Client: The target is Si:dkeyp-101e12.1 from Ovalentaria, possibly just one domain of it: MRLTTIPLTSKFLGELDRQTDNLMKVFNSKGGAAGRKMAAIMAQMDNNEDINVRRDCVLSCLSIYLNEDLDTLVKEHVDIDSREAEADIAEKTMGIYTVRAEGHGPDGPGDGRFADVGVVLEGVEVLHSLQSVSHACVMLYGLIYALNLSYPKNLKRTFEVYQKILMDLDSTKLSPKVQALKLKLLQ

The starting minibinder is: EDEEFEELKKEFKKVRKQFKKVLKEIKKMMKSGGGSDDKEKAIKKKLEKAAKLLLELIFLLFEIEKISQ

The two are predicted to dock like this:
């Protein structure tokens, strides 16, 4: 199999990067508990110049802004081969796992935070060695779309934004929340 | 042009069917229990095949989207 480029990833992440400044303005204008949670995440971005950390933080804030929680999709494991990890993965209809990098060695792939990032589908770890949680979101989104699956119920608006704003696919019917966000992004 | 688009769609559907079949086989192997080394090796080989099919699906999806623009 000869896969030299994944244009889905470049389109998704390119649009995310292009919208980041406007998204951050929208997040900063939100008050209440959601606003405080997003502010804490955005403060983590200021302490790290890595693009993948920035992308991960923006996607997390996006889900919080939409009254959802991307973290419900992401599970950290110390040892992906442990019986605990295997049992947890077997229960997942879909999900993302991370394995934290030990120490802060410069040799790791990606941004140095993770020893592994992967995608779980129907209890099976179908992808591994991804660069970041953001890349895993892109890949999972692409799989859901390609396999004609339903979006995770607790992340429907988050994945709607992925589809209709970031990828601009089938974007003529927006839910009220996503339409309000799109209008704020246009100014 | 139209012929390339239809050929890509046919290949996409074929790969999607193969992936779903392999995934179902993996799920059956994992549910049948056991912890034999031979079974674990067989599951690992099917996982590798599933990963390759997924990446091919994503590649084909983008090629189809490029033509349909």
């Amino acid at each position: 199999m000869r896969l030299t480029t994944i244009p889905l990833t470049s389109k998704f992440l390119g649009e995310l990067d292009r919208q980041t400044d406007n998204l951050m303005k929208v997040f900063n204008s939100k008050g209440g508990a959601a606003g405080r949670k997003m502010a804490a995440i955005m403060a983590q971005m200021d302490n790290n110049e890595d693009i993948n950390v920035r992308r991960d933080c923006v996607l997390s804030c996006l889900s919080i802004y939409l009254n959802e929680d991307l973290d419900t999709l992401v599970k950290e494991h110390v040892d992906i081969d442990s019986r605990e990890a295997e049992a947890d993965i077997a229960e997942k209809t879909m999900g993302i796992y991370t394995v934290r990098a030990e120490g802060h060695g410069p040799d790791g792939p990606g941004d140095g935070r993770f020893a592994d990032v992967g995608v779980v589908l129907e209890g099976v770890e179908v992808l591994h060695s991804l660069q970041s949680v953001s890349h895993a979101c892109v890949m999972l989104y692409g799989l859901i779309y390609a396999l004609n699956l339903s979006y995770p119920k607790n992340l429907k608006r988050t994945f709607e934004v992925y589809q209709k704003i970031l990828m601009d696919l089938d974007s003529t019917k927006l839910s009220p929340k996503v339409q309000a966000l799109k209008l704020k992004l246009l100014q | 042009e139209d012929e390339e688009f239809e050929e890509l769609k046919k290949e996409f559907k074929k790969v999607r069917k193969q992936f779903k079949k392999v995934l179902k086989e993996i799920k059956k192997m994992m549910k049948s229990g056991g912890g034999s080394d031979d079974k674990e090796k067989a599951i690992k080989k099917k996982l590798e095949k599933a990963a390759k099919l997924l990446l091919e699906l994503i590649f084909l999806l983008f090629e189809i989207e490029k033509i349909s623009q």

Consultant: Every structure and effect on binding here is a computed prediction, not a measurement.

Client: What does F62G do as a first step?

Consultant: Phe62, on the binder's second helix, rests against target Pro7 and Leu8. The mutation is predicted to weaken binding, and no reliable docking emerges. The starting design probably depends on that hydrophobic contact, which glycine has no side chain to supply.

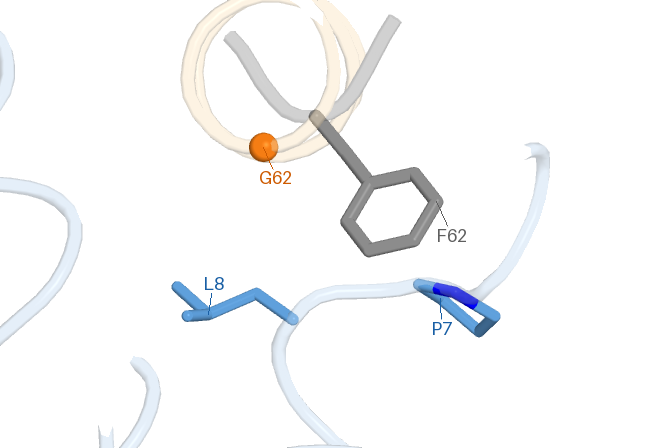
F62G beside target Pro7 and Leu8, with the old side chain gray, the new residue orange and target residues blue. These views use one predicted model apiece and draw its polar contacts as dashes; some don't hold up in repeat predictions, and the text doesn't count them.

Client: What about R16F?

Consultant: Arg16, on the binder's first helix, lies against target Leu147. Predicted affinity decreases, and the binder's placement is uncertain. A rigid ring may fit poorly where a flexible chain can line the leucine and leave its charge in water. The starting design remains the template.

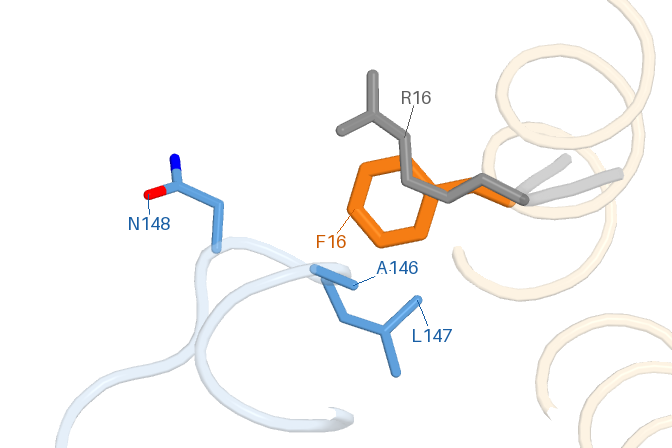
R16F near target Ala146, Leu147 and Asn148.

Client: And M30K, A50I, A51H and L55M together?

Consultant: Binder Met30 grazes target Gly123 and Val124. On the second helix, Ala50 has no lasting partner, Ala51 brushes target Val126 and Leu127, and Leu55 meets target Met1 and Leu3.

Predicted binding is improved, so all four enter the template. Ile50 now reaches target Val126, His51 covers Leu127 and Met55 meets Thr5, while Lys30 only skims Gly123. Binder Glu65 also gains a hydrogen bond to target Tyr145. Replacing the alanines plausibly fills space along the target's strand, but no mutation can be credited alone.

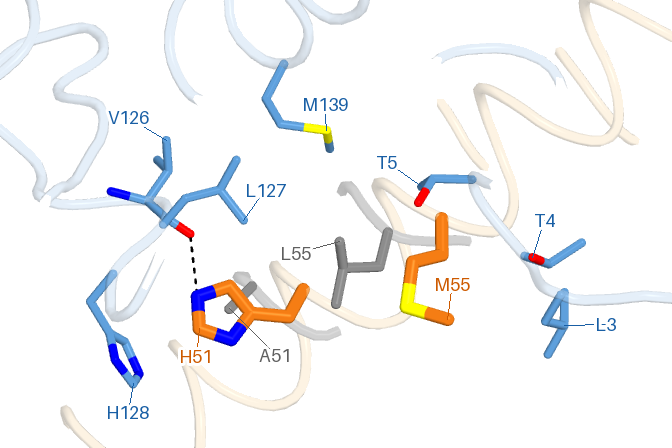
L55M and A51H with target Leu3, Thr5, Val126, Leu127 and His128.

Client: How does I58A fare?

Consultant: Ile58, in the binder's second helix, sits against target Leu8 and Gly142. The mutation is predicted to be tolerated, without displacing the template. The binder shifts, bringing Ala58 against target Tyr145. Binder Lys44 gains a salt bridge to target Glu125, while binder Ile50 leaves target Val126. Such gains and losses may cancel out.

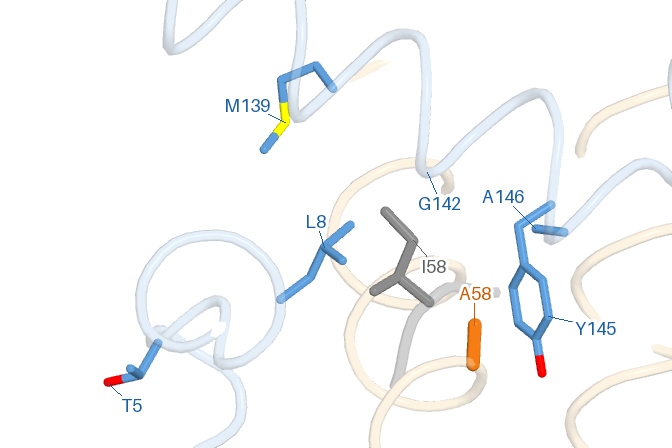
I58A among target Leu8, Met139, Gly142 and Tyr145.

Client: What happens with L47K?

Consultant: Leu47, early in the binder's second helix, only brushes target Val124 and Glu125. Predicted affinity increases greatly, making this the template. Lys47 lies along both residues and forms a salt bridge with Glu125. Lysine likely suits this spot because it offers a hydrocarbon stem to the valine and a positive tip to the glutamate. The binder also shifts, letting its Glu48 hydrogen-bond to target His128 and its His51 to that residue's backbone.

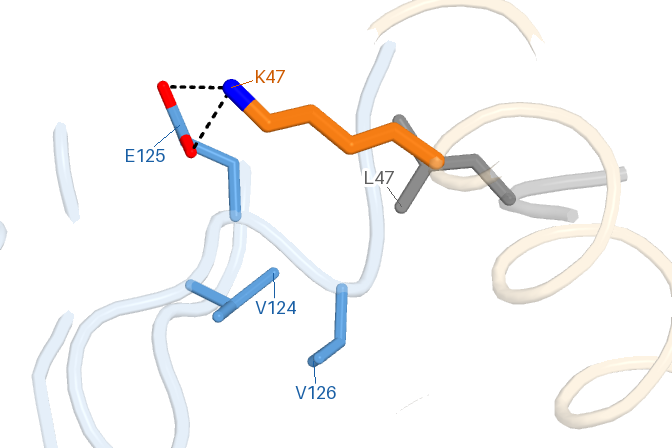
L47K beside target Val124, Glu125 and Val126.

Client: And F19Y?

Consultant: Phe19, on the binder's first helix, contacts target Leu147. This variant is predicted to bind far worse. It docks differently, with Tyr19 merely grazing target Glu122 and Leu149. The added hydroxyl may be hard to accommodate in a hydrophobic spot without a hydrogen-bond partner.

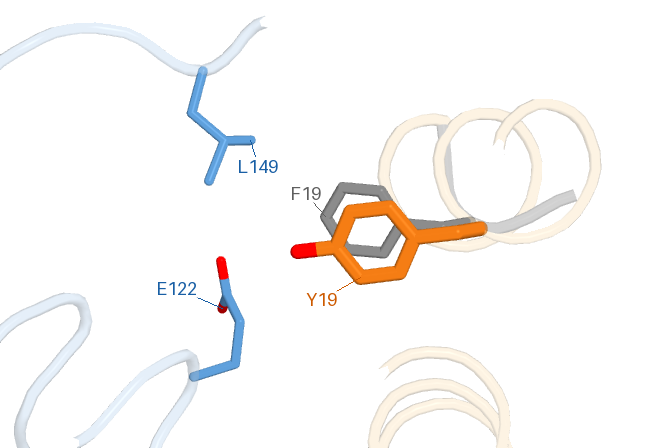
F19Y near target Glu122 and Leu149, with the old binder laid onto the new pose.

Client: What about combining F19M, K30E, F62L and E65K?

Consultant: In the template, Phe19 meets target Leu147, and Phe62 meets target Leu8 and Met167. Binder Lys30 hydrogen-bonds to the backbone of target Gly123, and binder Glu65 to target Tyr145. The set is predicted to be severely damaging, with no dependable placement. Two rings go and two charges reverse, so the cause cannot be isolated.

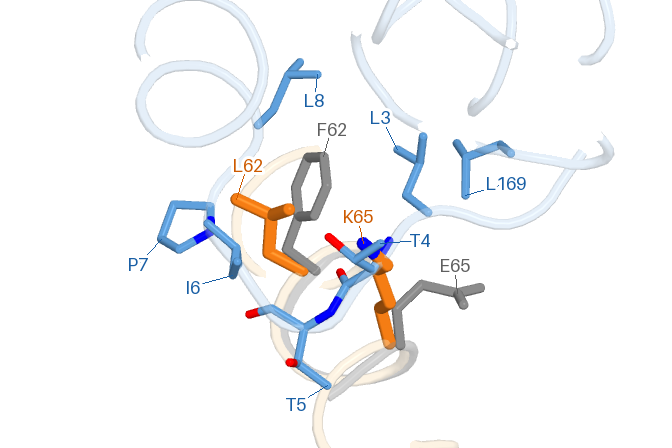
E65K and F62L near target Leu3, Pro7, Leu8 and Leu169, with the variant laid onto the earlier design's pose.

Client: How about F12Y, R16T, K27H and E65F?

Consultant: On the binder's first helix, Phe12 touches target Ala146, Arg16 touches Leu147, and Lys27 forms a salt bridge with Glu122. Binder Glu65 bonds to target Tyr145.

Predicted binding is sharply reduced. The binder shifts, and although Tyr12 adds a hydrogen bond to the backbone of target Ala146, Thr16 and His27 hardly reach their partners and Phe65 finds none. The lost polar pairings probably outweigh the gain.

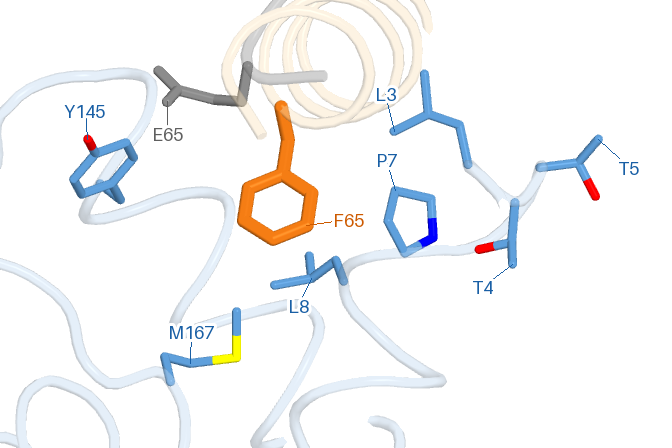
E65F near target Pro7, Leu8, Tyr145 and Met167.

Client: What do K47M, L61E, F62V and E65N do?

Consultant: All are on the binder's second helix. Lys47 engages target Val124 and Glu125, Leu61 covers Tyr145 and Ala146, Phe62 meets Leu8 and Met167, and Glu65 bonds to Tyr145.

Together they are predicted to weaken binding greatly. Met47 keeps target Val124 but cannot form the salt bridge. Glu61 and Val62 make only glancing contacts, Asn65 moves to target Thr4, and the bonds to target His128 disappear. Losing a charge pair while putting an acid at a hydrophobic site could explain it.

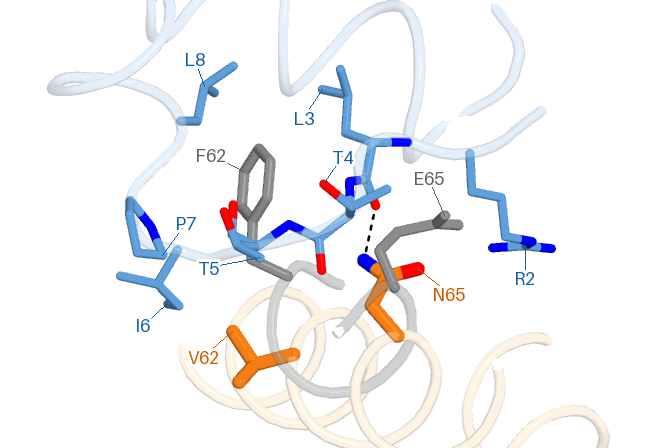
E65N and F62V beside target Thr4, Ile6, Pro7 and Leu8.

Client: And F12Q, K30Q, K47N and E65D?

Consultant: Binder Phe12 touches target Ala146, while Lys30, Lys47 and Glu65 make their polar links to target Gly123, Glu125 and Tyr145. Predicted affinity decreases steeply. The binder shifts, Gln12 and Gln30 scarcely reach the target, Asn47 and Asp65 lose their partners, and the bonds to target His128 go. The shorter polar side chains may be unable to span the gap, though their separate effects are unknown.

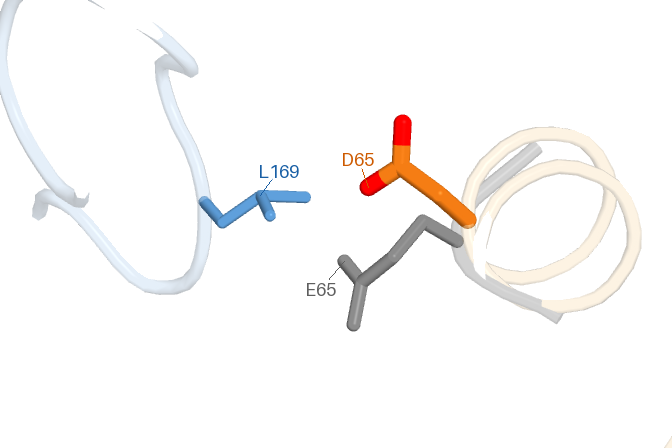
E65D near target Leu169, with the old binder laid onto the new pose.

Client: What does E6D do?

Consultant: Glu6, near the start of the binder's first helix, has no regular contact with the target. Predicted binding is essentially unchanged, and the template keeps Glu6. Asp6 finds no partner either, as expected for a like-for-like swap away from the interface.

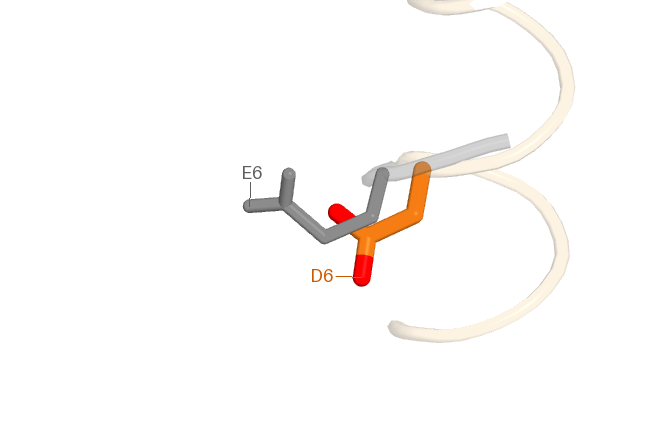
E6D, with no target residue close enough to be drawn.

Client: What about H51Y, L54W, E65W and I67L?

Consultant: Binder His51 lies against target Leu127 and His128, bonding to the latter's backbone. Binder Leu54 nestles among target Val126, Leu127 and Leu143, Glu65 bonds to target Tyr145, and Ile67 has no steady partner.

The combination is predicted to be damaging. Trp54 spreads across target Leu127, Met139, Gly142 and Leu143, but the binder shifts. Tyr51 keeps only target Leu127, Trp65 skims Leu169, and Leu67 stays free. The extra bulk apparently does not repay the lost hydrogen bonds.

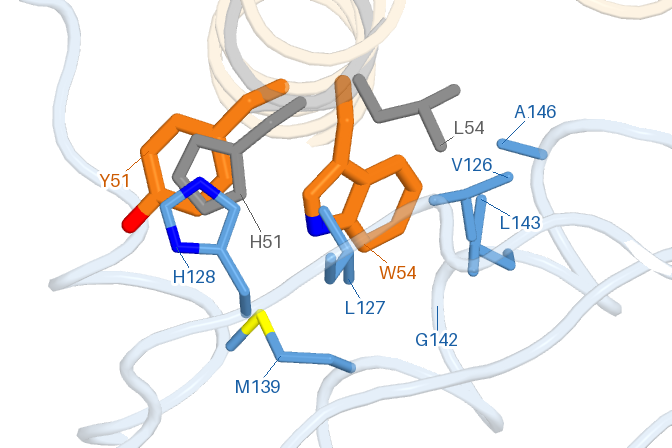
L54W and H51Y among target Val126, Leu127, His128, Met139 and Leu143.

Client: And F62M by itself?

Consultant: Binder Phe62 sits against target Leu8 and Met167. With methionine, the design is predicted to bind much worse. Met62 only grazes target Met167, and farther along the helix binder Glu48 and His51 lose their bonds to target His128. Methionine may take up room without reproducing the ring's fit, unsettling the helix's position.

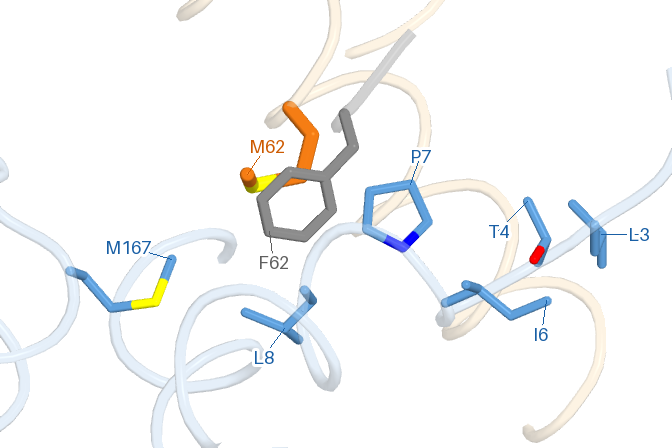
F62M near target Ile6, Pro7, Leu8 and Met167.

Client: How does K27N turn out?

Consultant: Lys27, on the binder's first helix, forms a salt bridge with target Glu122. The mutation is predicted to weaken binding substantially. Asn27 hydrogen-bonds to that glutamate's backbone instead, and the bonds to target His128 are again lost. A short, neutral amide seems a poor substitute for the charge pair.

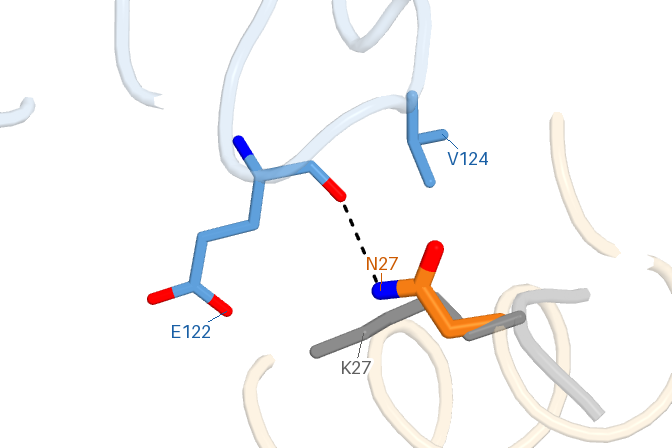
K27N beside target Glu122 and Val124.

Client: What does F62G do on the present template?

Consultant: Here binder Phe62 contacts target Leu8 and Met167, rather than Pro7 and Leu8 as at the start. The mutation is predicted to be advantageous and joins the template. Gly62 just brushes target Pro7, binder Lys66 comes to rest against that proline, and the hydrogen bonds to target His128 survive.

Perhaps, with new anchors elsewhere, removing the side chain lets the helix settle in a way methionine does not. The contacts don't fully explain it, but the same mutation has opposite predicted effects in two backgrounds.

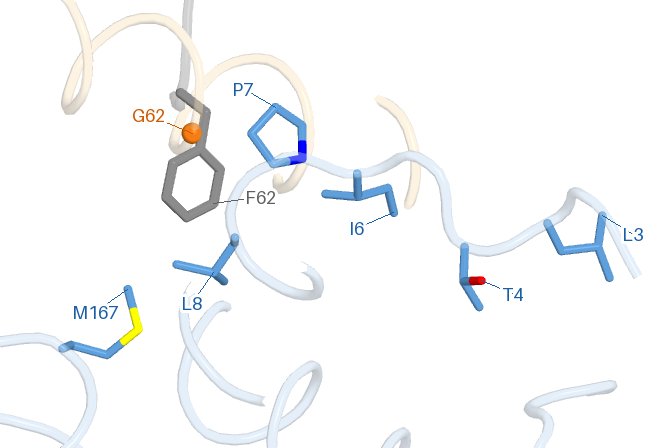
F62G near target Ile6, Pro7, Leu8 and Met167.

Client: And E48D?

Consultant: Glu48, on the binder's second helix, hydrogen-bonds to target His128. The mutation is predicted to be tolerated but is not carried forward. The shorter Asp48 hardly reaches the histidine, suggesting that this particular bond contributes little.

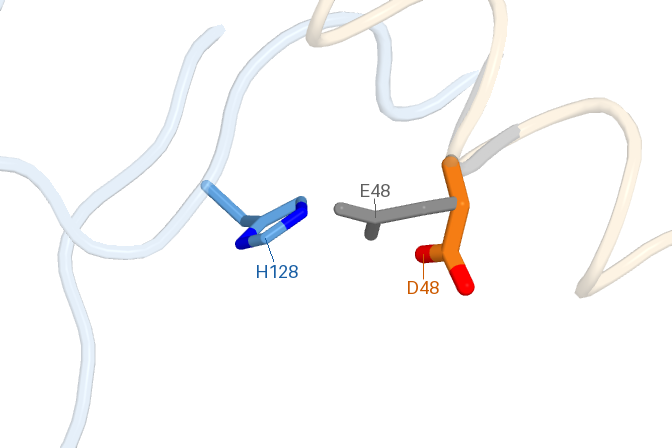
E48D beside target His128.

Client: What about R16K?

Consultant: Binder Arg16 lies along target Leu147 and hydrogen-bonds to the backbone of target Ala146. Predicted binding is about the same, so the template stands. Lys16 preserves both interactions, probably because it too has a long stem ending in a hydrogen-bond donor.

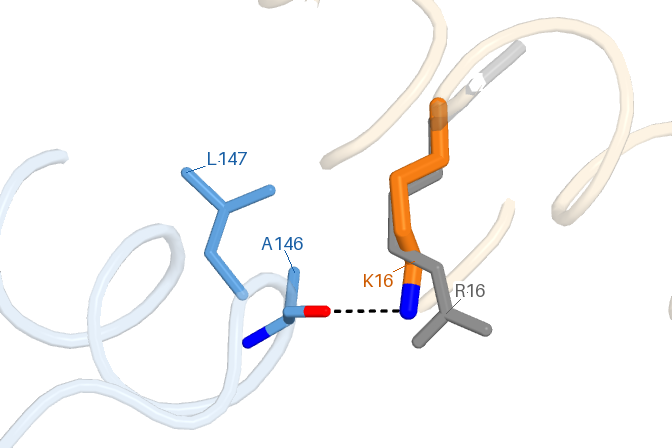
R16K with target Ala146 and Leu147.

Client: Which design is best overall?

Consultant: The template carrying M30K, L47K, A50I, A51H, L55M and F62G. It is predicted to bind far better than the start, with a confidently modelled interface.

Its sequence is: EDEEFEELKKEFKKVRKQFKKVLKEIKKMKKSGGGSDDKEKAIKKKKEKIHKLLMELIFLLGEIEKISQ

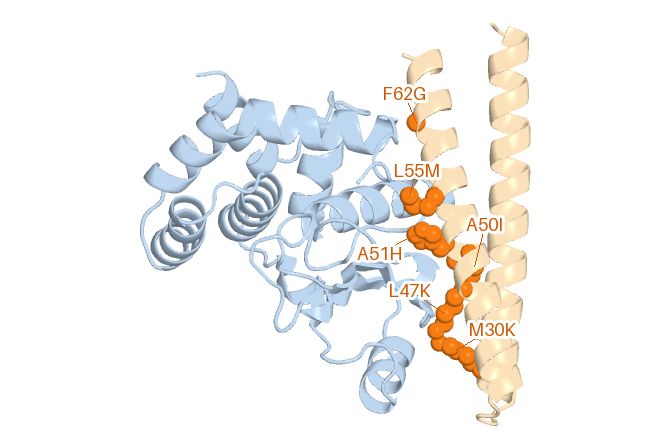
The whole final complex, with the target pale blue, the binder pale orange and side chains that differ from the start as orange spheres.

Client: So what does this target want from a binder?

Consultant: The predictions favor a hydrophobic core with long polar side chains around it. Binder Leu23, Ile26, Ile50 and Leu54 cover the target strand at Val124, Val126 and Leu127. Binder Phe12, Phe19, Met55, Leu57, Ile58 and Leu61 cover the target helix from Met139 to Leu147, although Ile58 could shrink in an earlier template.

The clearest single mutations favor lysines at binder positions 27 and 47, paired with target Glu122 and Glu125. Arginine or lysine suits position 16. Binder Lys30, His51 and Glu65 hydrogen-bond to target Gly123, His128 and Tyr145, but were only changed in groups. Positions 6 and 48 accept either acid.

The predictions argue against tyrosine at binder position 19, phenylalanine at 16, asparagine at 27 and methionine at 62. They favor glycine at 62 only in the later design, where the anchors along the target's strand are already in place.